# Designing a minibinder against a peptidoglycan DD-metalloendopeptidase family protein

The Flavobacteriaceae target: MDTKKFYPLNDTGLIRNCDPKGCGHFGASRGDHTHRGIDFITSPLQVIKAPFDCKIVRYGYPYSDDPSFRLFEVRGMGEYSKYSAKVFYLNPLHDVGDSFKKGEPFAISDDVRRRHGGDITVHVHFELYIDGKLVDPTEYFNSIKV

The starting binder: MTIEDVEETLEVMGKAIKRPKVPDRILEKALEIMYEAVKNDPKLRPLAPPFKKLMEEFRRMRQ

All structures and binding effects here are computational predictions; none was measured in an experiment.

## The two helices

Mutant 1 changes alanine 30 to leucine in the binder's second helix, where Ala30 has no steady target contact. Assume this is introduced: is binding predicted to drop?

Result: No, it is predicted to rise, and this becomes the current lead. Leu30 packs against target Asn91 and Ile108, probably filling space that alanine cannot reach.

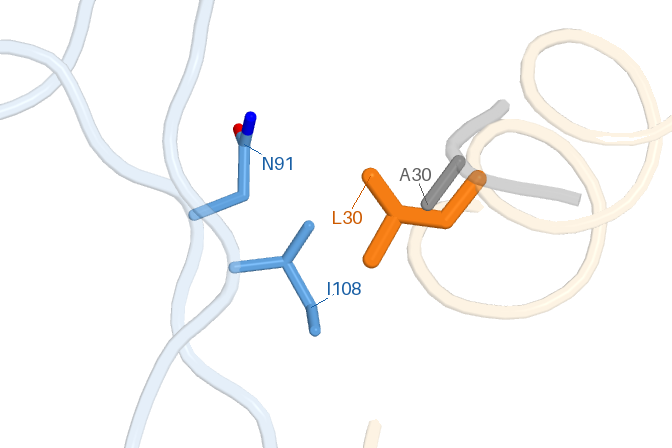
Alanine 30 to leucine beside target Asn91 and Ile108, with the old side chain gray, the new one orange and target residues blue. Each close-up shows one of several predicted models, with close polar atoms joined by dashes; the description keeps to bonds found in a majority of the models.

Mutant 2 changes glutamate 8 to glutamine. In the first helix, Glu8 rests on target Val47 and forms a salt bridge with Lys49, but lies near negatively charged Asp11. Does predicted affinity improve?

Result: Yes, greatly, and the substitution is carried forward. Gln8 keeps the Val47 contact and hydrogen-bonds to Lys49. Relief of repulsion may help, but the pose also shifts, bringing binder Asp5 near target Asp11 and binder Thr9 and Met13 against target Leu45, so the cause is uncertain.

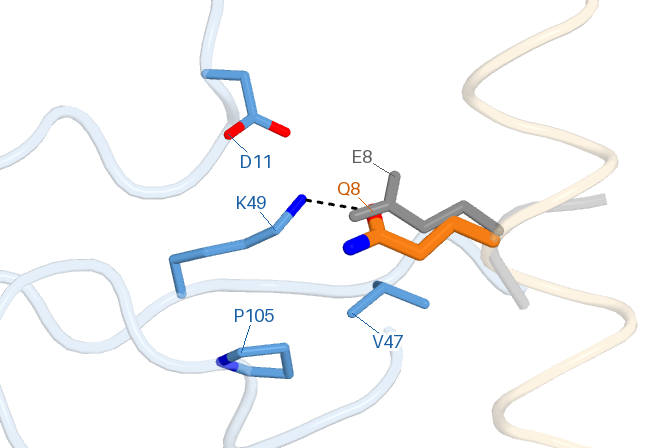
Glutamate 8 to glutamine, with target Asp11, Val47 and Lys49.

Mutant 3 changes methionine 13 to leucine. Met13 lies against target Leu45 and Ile108. Is the binder likely to become stickier?

Result: No, it is predicted to be much less sticky. Leu13 only grazes target Leu93, and the pose moves. Methionine's longer, flexible chain probably reaches hydrophobic surface that branched leucine misses.

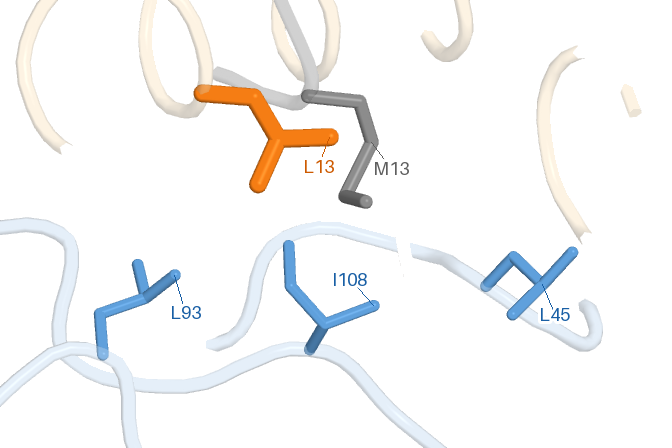
Methionine 13 to leucine, with target Leu45, Leu93 and Ile108.

## The loop and its neighboring helices

Mutant 4 changes methionine 1 to alanine, lysine 21 to tyrosine, valine 22 to leucine and arginine 25 to glutamine. Met1 and Arg25 brush target Ser43 and Ser68, respectively. In the loop, Lys21 touches target Pro92 and His94 and pairs with Asp95, while Val22 meets target Asn91. What is the verdict: tighter, looser or the same?

Result: Much looser, by prediction. Ala1 gains a backbone hydrogen bond to target Ser43, but Tyr21 and Gln25 have no lasting contacts, and Leu22 only skims target Leu93. The lost salt bridge is a plausible cause, though no substitution is isolated.

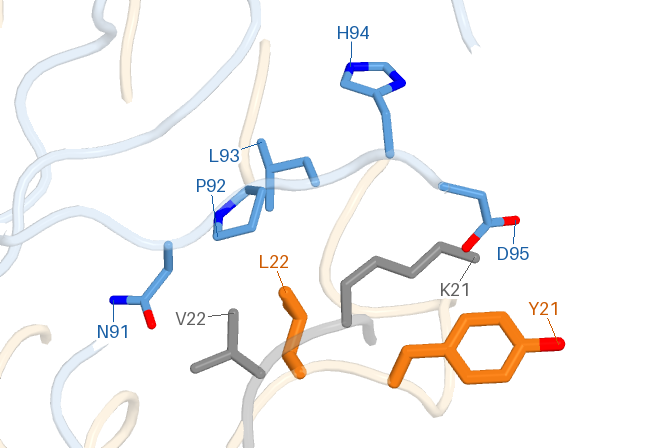
Lysine 21 to tyrosine and valine 22 to leucine, with target Asn91 through Asp95.

Mutant 5 changes methionine 13 to alanine, arginine 25 to methionine, leucine 30 to glutamine and leucine 31 to methionine. Met13 and both leucines contact target Leu45; Met13 also reaches target Ile108, Leu30 meets target Asp110, and Arg25 brushes target Ser68. Would the complex be more or less stable?

Result: Far less stable in the model, with no reliable pose. Shrinking one hydrophobic side chain and making another polar may weaken the packing around Leu45, but the individual effects are unknown.

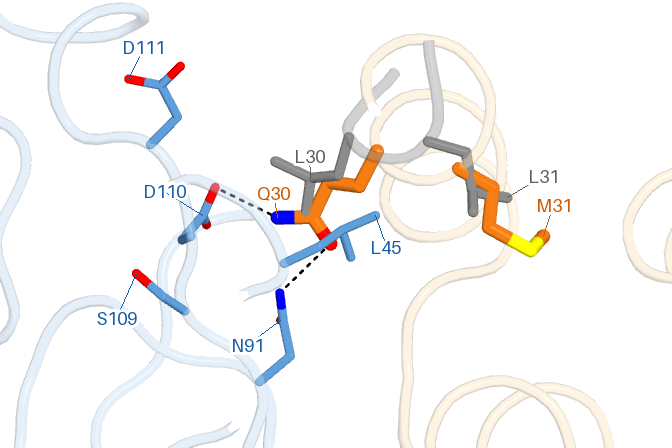
Leucine 30 to glutamine and leucine 31 to methionine, with target Leu45, Asn91 and Asp110.

Mutant 6 changes glutamine 8 to glutamate, isoleucine 26 to leucine, glutamate 28 to glutamine and alanine 37 to isoleucine. Gln8 contacts target Val47 and Lys49, Ile26 touches target Ser68 and Arg114, and the other two have no steady partner. Assume all four go in: is binding predicted to drop?

Result: No, it is predicted to rise, and all four enter the current lead. Glu8 regains its salt bridge and its proximity to target Asp11, Leu26 settles on target Pro92, and Gln28 and Ile37 make no steady contact. In the shifted pose, binder Val12 meets target Ile108, binder Ala16 rests on target Leu93, and binder Arg19 hydrogen-bonds to that leucine's backbone. The improved fit cannot be credited to any one substitution.

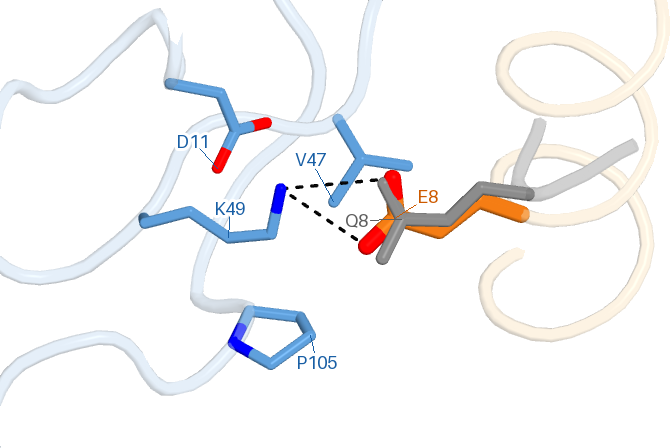
Glutamine 8 to glutamate, with target Asp11, Val47 and Lys49.

## Around the target's Leu45 strand

Mutant 7 changes threonine 9 to serine. Thr9 hydrogen-bonds to the backbone of target Leu45. Does predicted affinity improve?

Result: No, it drops. Ser9 sits only loosely against target Leu45 and Val47, without the bond, and binder Met13 loses target Ile108. Threonine's methyl group probably helps hold the hydroxyl in position.

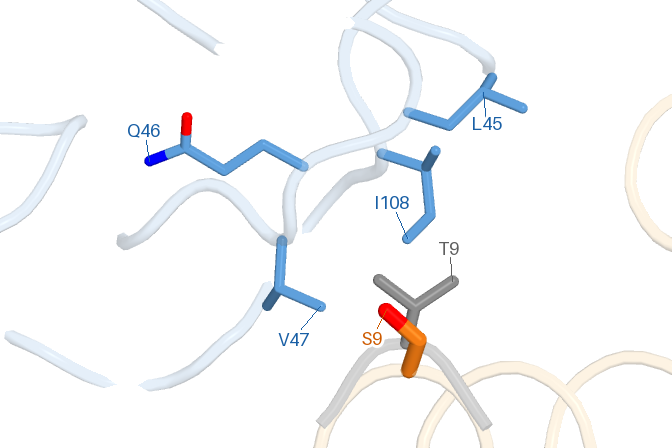
Threonine 9 to serine, with target Leu45, Gln46 and Val47.

Mutant 8 changes methionine 1 to lysine, glutamate 8 to proline, alanine 16 to glycine and arginine 19 to lysine. Met1 touches target Ser43, Glu8 target Val47 and Lys49, and Ala16 target Leu93. Arg19 bonds to that leucine's backbone and forms salt bridges with target Asp95 and Asp98. Is the binder likely to become stickier?

Result: No, it is predicted to be far less sticky, and no dependable pose emerges. Proline and glycine both tend to destabilize helices, so the first helix may suffer, though the other substitutions could contribute.

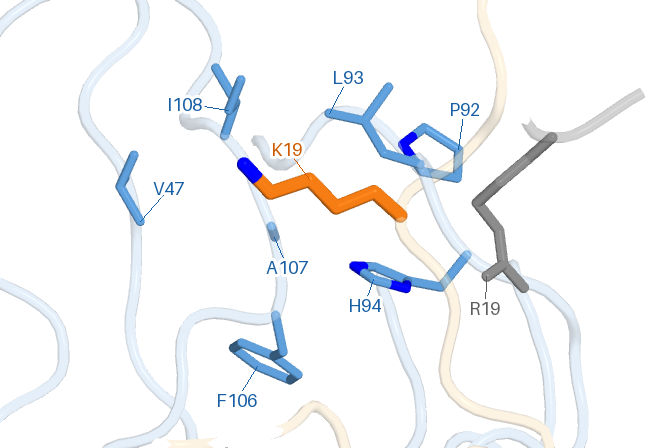
Arginine 19 to lysine, overlaid on the current lead's pose, with target Pro92, Leu93 and His94.

Mutant 9 changes methionine 34 to glutamine. Met34, in the second helix, lies on target Leu45. Is the verdict tighter, looser or the same?

Result: Predicted binding is looser. Gln34 still touches Leu45, but binder Thr9 loses its hydrogen bond to that residue's backbone. A polar amide is probably a poorer partner for leucine than methionine is.

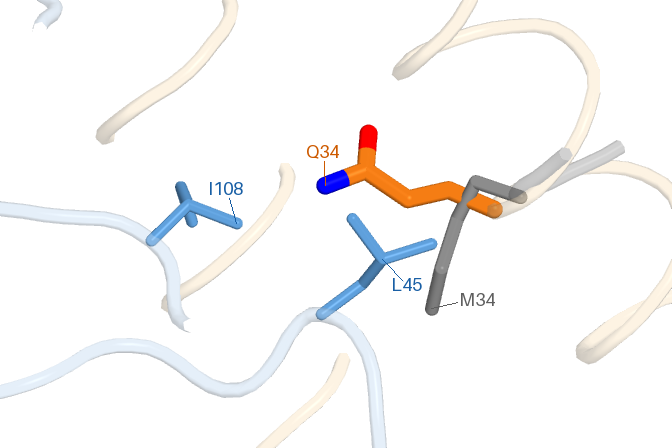
Methionine 34 to glutamine, with target Leu45 and Ile108.

Mutant 10 changes valine 12 to isoleucine, alanine 16 to tyrosine, lysine 21 to glycine and leucine 30 to histidine. Val12 contacts target Val47 and Ile108, Ala16 target Leu93, Lys21 target Asp95, and Leu30 target Leu45 and Asn91. Would the complex be more or less stable?

Result: Much less stable, as modelled, and the binder cannot be placed with confidence. Crowding at positions 12 and 16 or polarity at 30 could be responsible; this mutant cannot separate them.

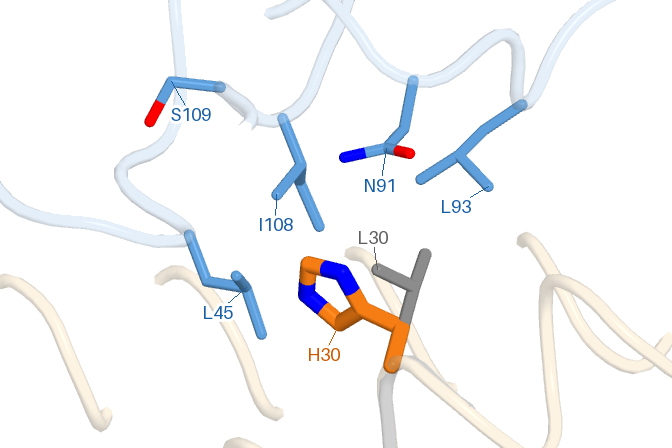
Leucine 30 to histidine, overlaid on the current lead's pose, with target Leu45, Asn91 and Ile108.

Mutant 11 changes glutamate 8 to phenylalanine. Glu8 lies on target Val47, paired with Lys49 and near Asp11. Assume this is introduced: is binding predicted to drop?

Result: Yes, it is predicted to drop sharply, leaving no credible pose. Removing the charge near Asp11 is evidently not enough. Unlike glutamate and glutamine, the bulky ring cannot offer an oxygen to Lys49, which may explain the loss.

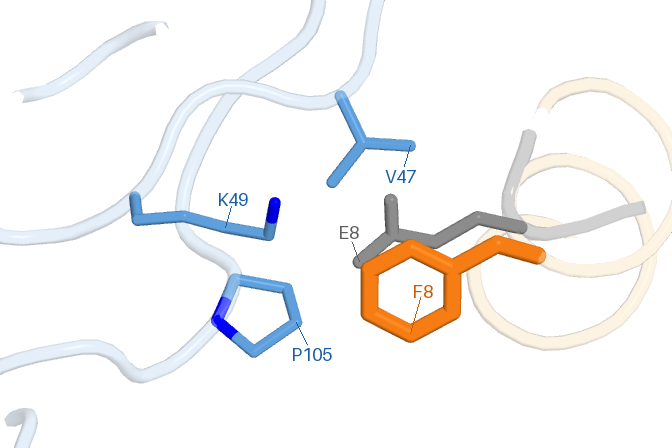
Glutamate 8 to phenylalanine, with target Val47, Lys49 and Pro105.

Mutant 12 changes isoleucine 33 to glutamate. Ile33 also packs against target Leu45. Does predicted affinity improve?

Result: No, it holds about steady, and the current lead stays. Glu33 only brushes Leu45, and binder Leu30 loses its contact there. The contacts do not explain this tolerance; position 33 may be peripheral enough to leave a charge in water.

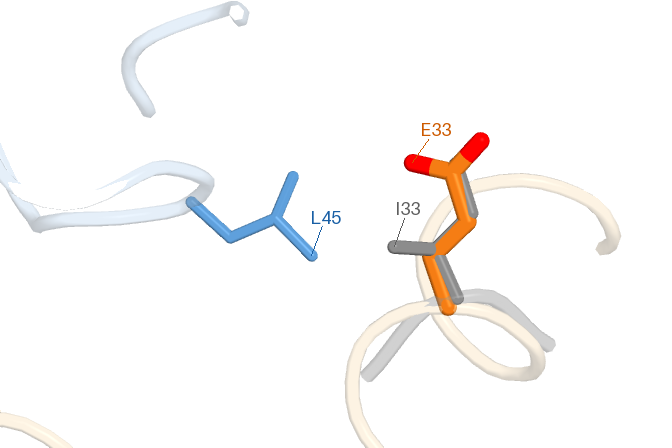
Isoleucine 33 to glutamate, with target Leu45.

## The flanks of the interface

Mutant 13 changes leucine 27 to isoleucine. Leu27, in the second helix, just grazes target Leu93. Is the binder likely to become stickier?

Result: No, predicted binding is about unchanged, and Leu27 stays. Ile27 has no steady contact, suggesting that the original touch contributes little.

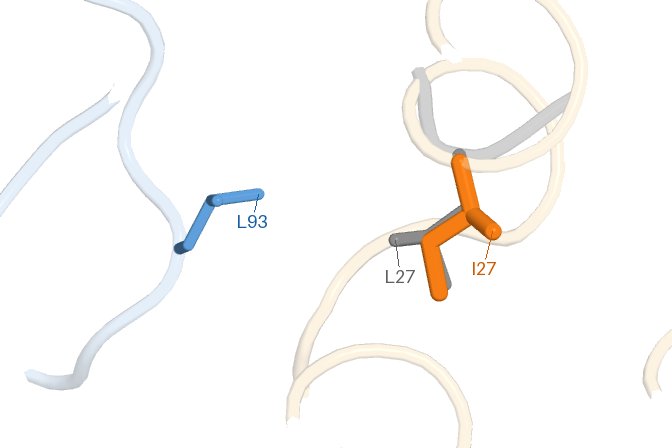
Leucine 27 to isoleucine, with target Leu93.

Mutant 14 changes valine 22 to aspartate. In the current lead's loop, Val22 rests on target Leu93. Is the verdict tighter, looser or the same?

Result: Far looser, by prediction. Asp22 finds no steady partner, and binder Arg19 loses its salt bridge to target Asp98. A carboxylate suits the leucine surface poorly and may unsettle the loop.

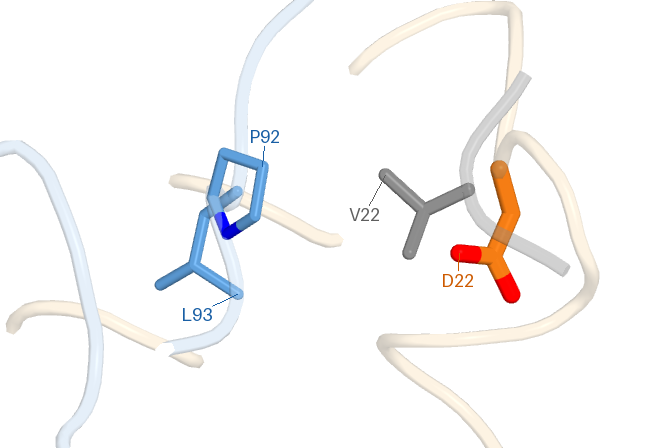
Valine 22 to aspartate, with target Pro92 and Leu93.

Mutant 15 changes lysine 21 to arginine. Lys21 lies against target Asp95. Would the complex be more or less stable?

Result: About equally stable in the model, so Lys21 stays. Arg21 makes the same contact, suggesting that either long, positive side chain suits this acidic neighbor.

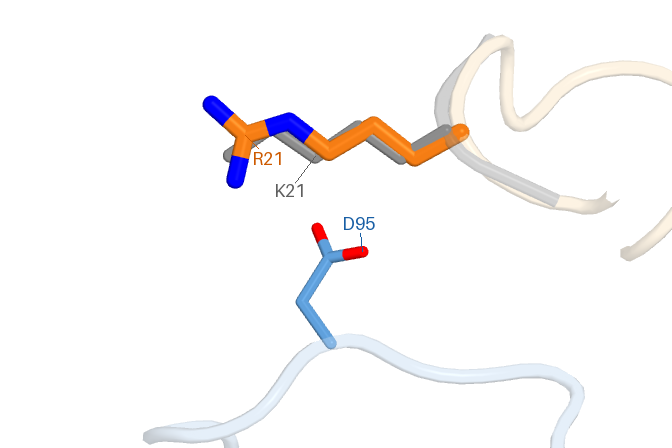
Lysine 21 to arginine, with target Asp95.

Mutant 16 changes lysine 29 to tryptophan. Lys29 sits near target Arg114, another positive charge. Assume this is introduced: is binding predicted to drop?

Result: No, it is predicted to stay roughly level, and the substitution is not kept. Trp29 packs against Arg114 and removes the like-charge pairing. The contacts alone do not explain why this brings no gain.

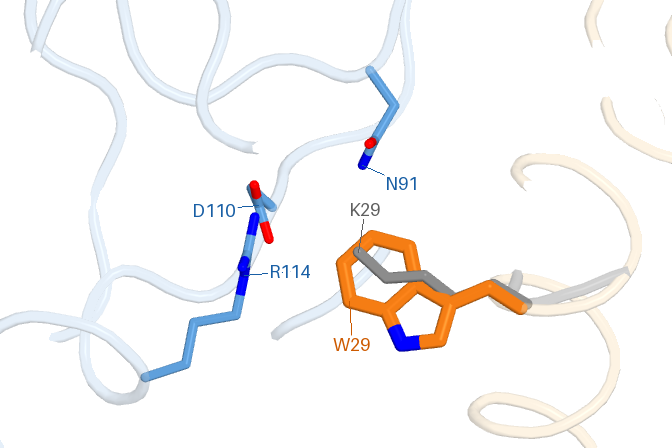
Lysine 29 to tryptophan, with target Asn91, Asp110 and Arg114.

Mutant 17 changes methionine 1 to leucine, threonine 9 to tyrosine, alanine 16 to phenylalanine and arginine 19 to lysine. Met1 touches target Ser43, Thr9 bonds to target Leu45's backbone, Ala16 rests on target Leu93, and Arg19 engages target Leu93, Asp95 and Asp98. Does predicted affinity improve?

Result: No, it falls steeply. Tyr9 packs on target Leu45 and Ile108, and Phe16 on target Leu93, His94 and Ile108, but binder Val12 and Met13 lose Ile108. Leu1 has no steady contact, Lys19 keeps only Asp98, and the hydrogen bonds to the target backbone at Leu45 and Leu93 disappear. The added bulk may displace better interactions, although no substitution is isolated.

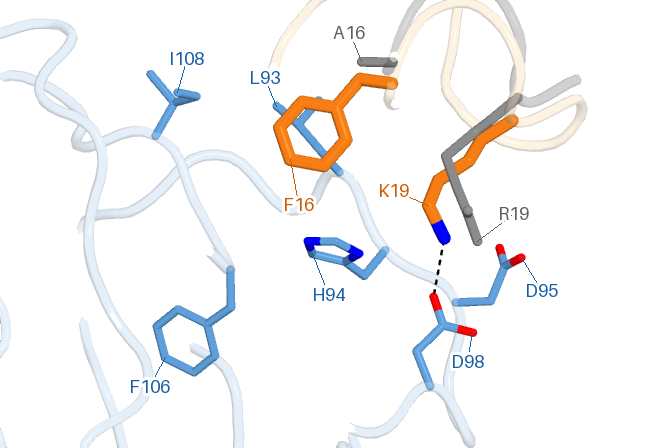
Arginine 19 to lysine and alanine 16 to phenylalanine, with target Leu93, His94, Asp95, Asp98 and Ile108.

Mutant 18 changes glutamate 8 to histidine. Glu8 still contacts target Val47 and Lys49, close to Asp11. Is the binder likely to become stickier?

Result: No, it is predicted to be much less sticky, with no trustworthy pose. Histidine is polar, but its ring probably cannot lie on Val47 and reach Lys49 as flexible glutamate and glutamine do.

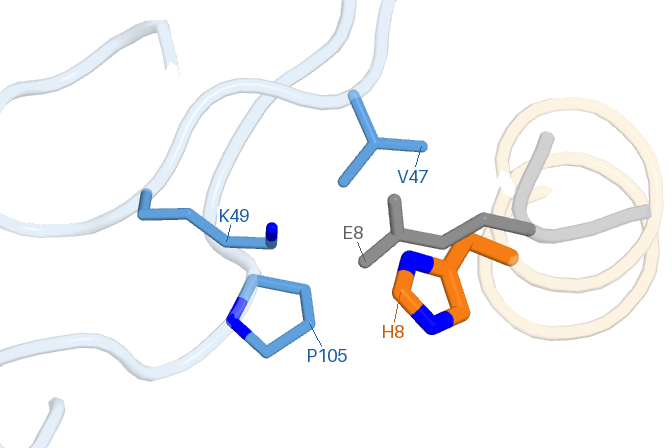
Histidine replacing glutamate 8, with target Val47, Lys49 and Pro105.

## The interface as a whole

The best design is mutant 6, with a confidently modelled interface and far better predicted binding than the start. It carries Leu26, Gln28, Leu30 and Ile37, with the original Glu8 restored.

Its sequence: MTIEDVEETLEVMGKAIKRPKVPDRLLQKLLEIMYEIVKNDPKLRPLAPPFKKLMEEFRRMRQ

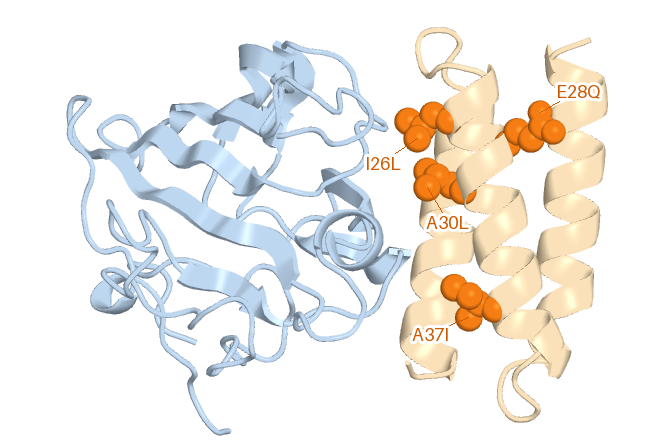
The final complex, with the target pale blue, the binder pale orange and side chains that differ from the start as orange spheres.

The predictions favor hydrophobic cover for target Leu45, Val47, Leu93 and Ile108. On the binder, that means methionine at 13 and 34, leucine at 30 and valine at 22, each preferred in a single-substitution comparison. Val12 and a small residue at 16 fit too, though their alternatives appear only in combinations.

Around this patch, the predictions favor well-placed polar groups: glutamate or glutamine at binder position 8 for target Lys49, threonine at 9 for target Leu45's backbone, and lysine or arginine at 21 beside target Asp95. Binder Arg19 links target Leu93, Asp95 and Asp98, although it is never changed alone. Binder positions 27, 29 and 33 tolerate the substitutions tried.

The predictions argue against rings at binder position 8, serine at 9, leucine at 13, aspartate at 22 and glutamine at 34. They also caution against combinations that put helix breakers or large aromatics into the first helix.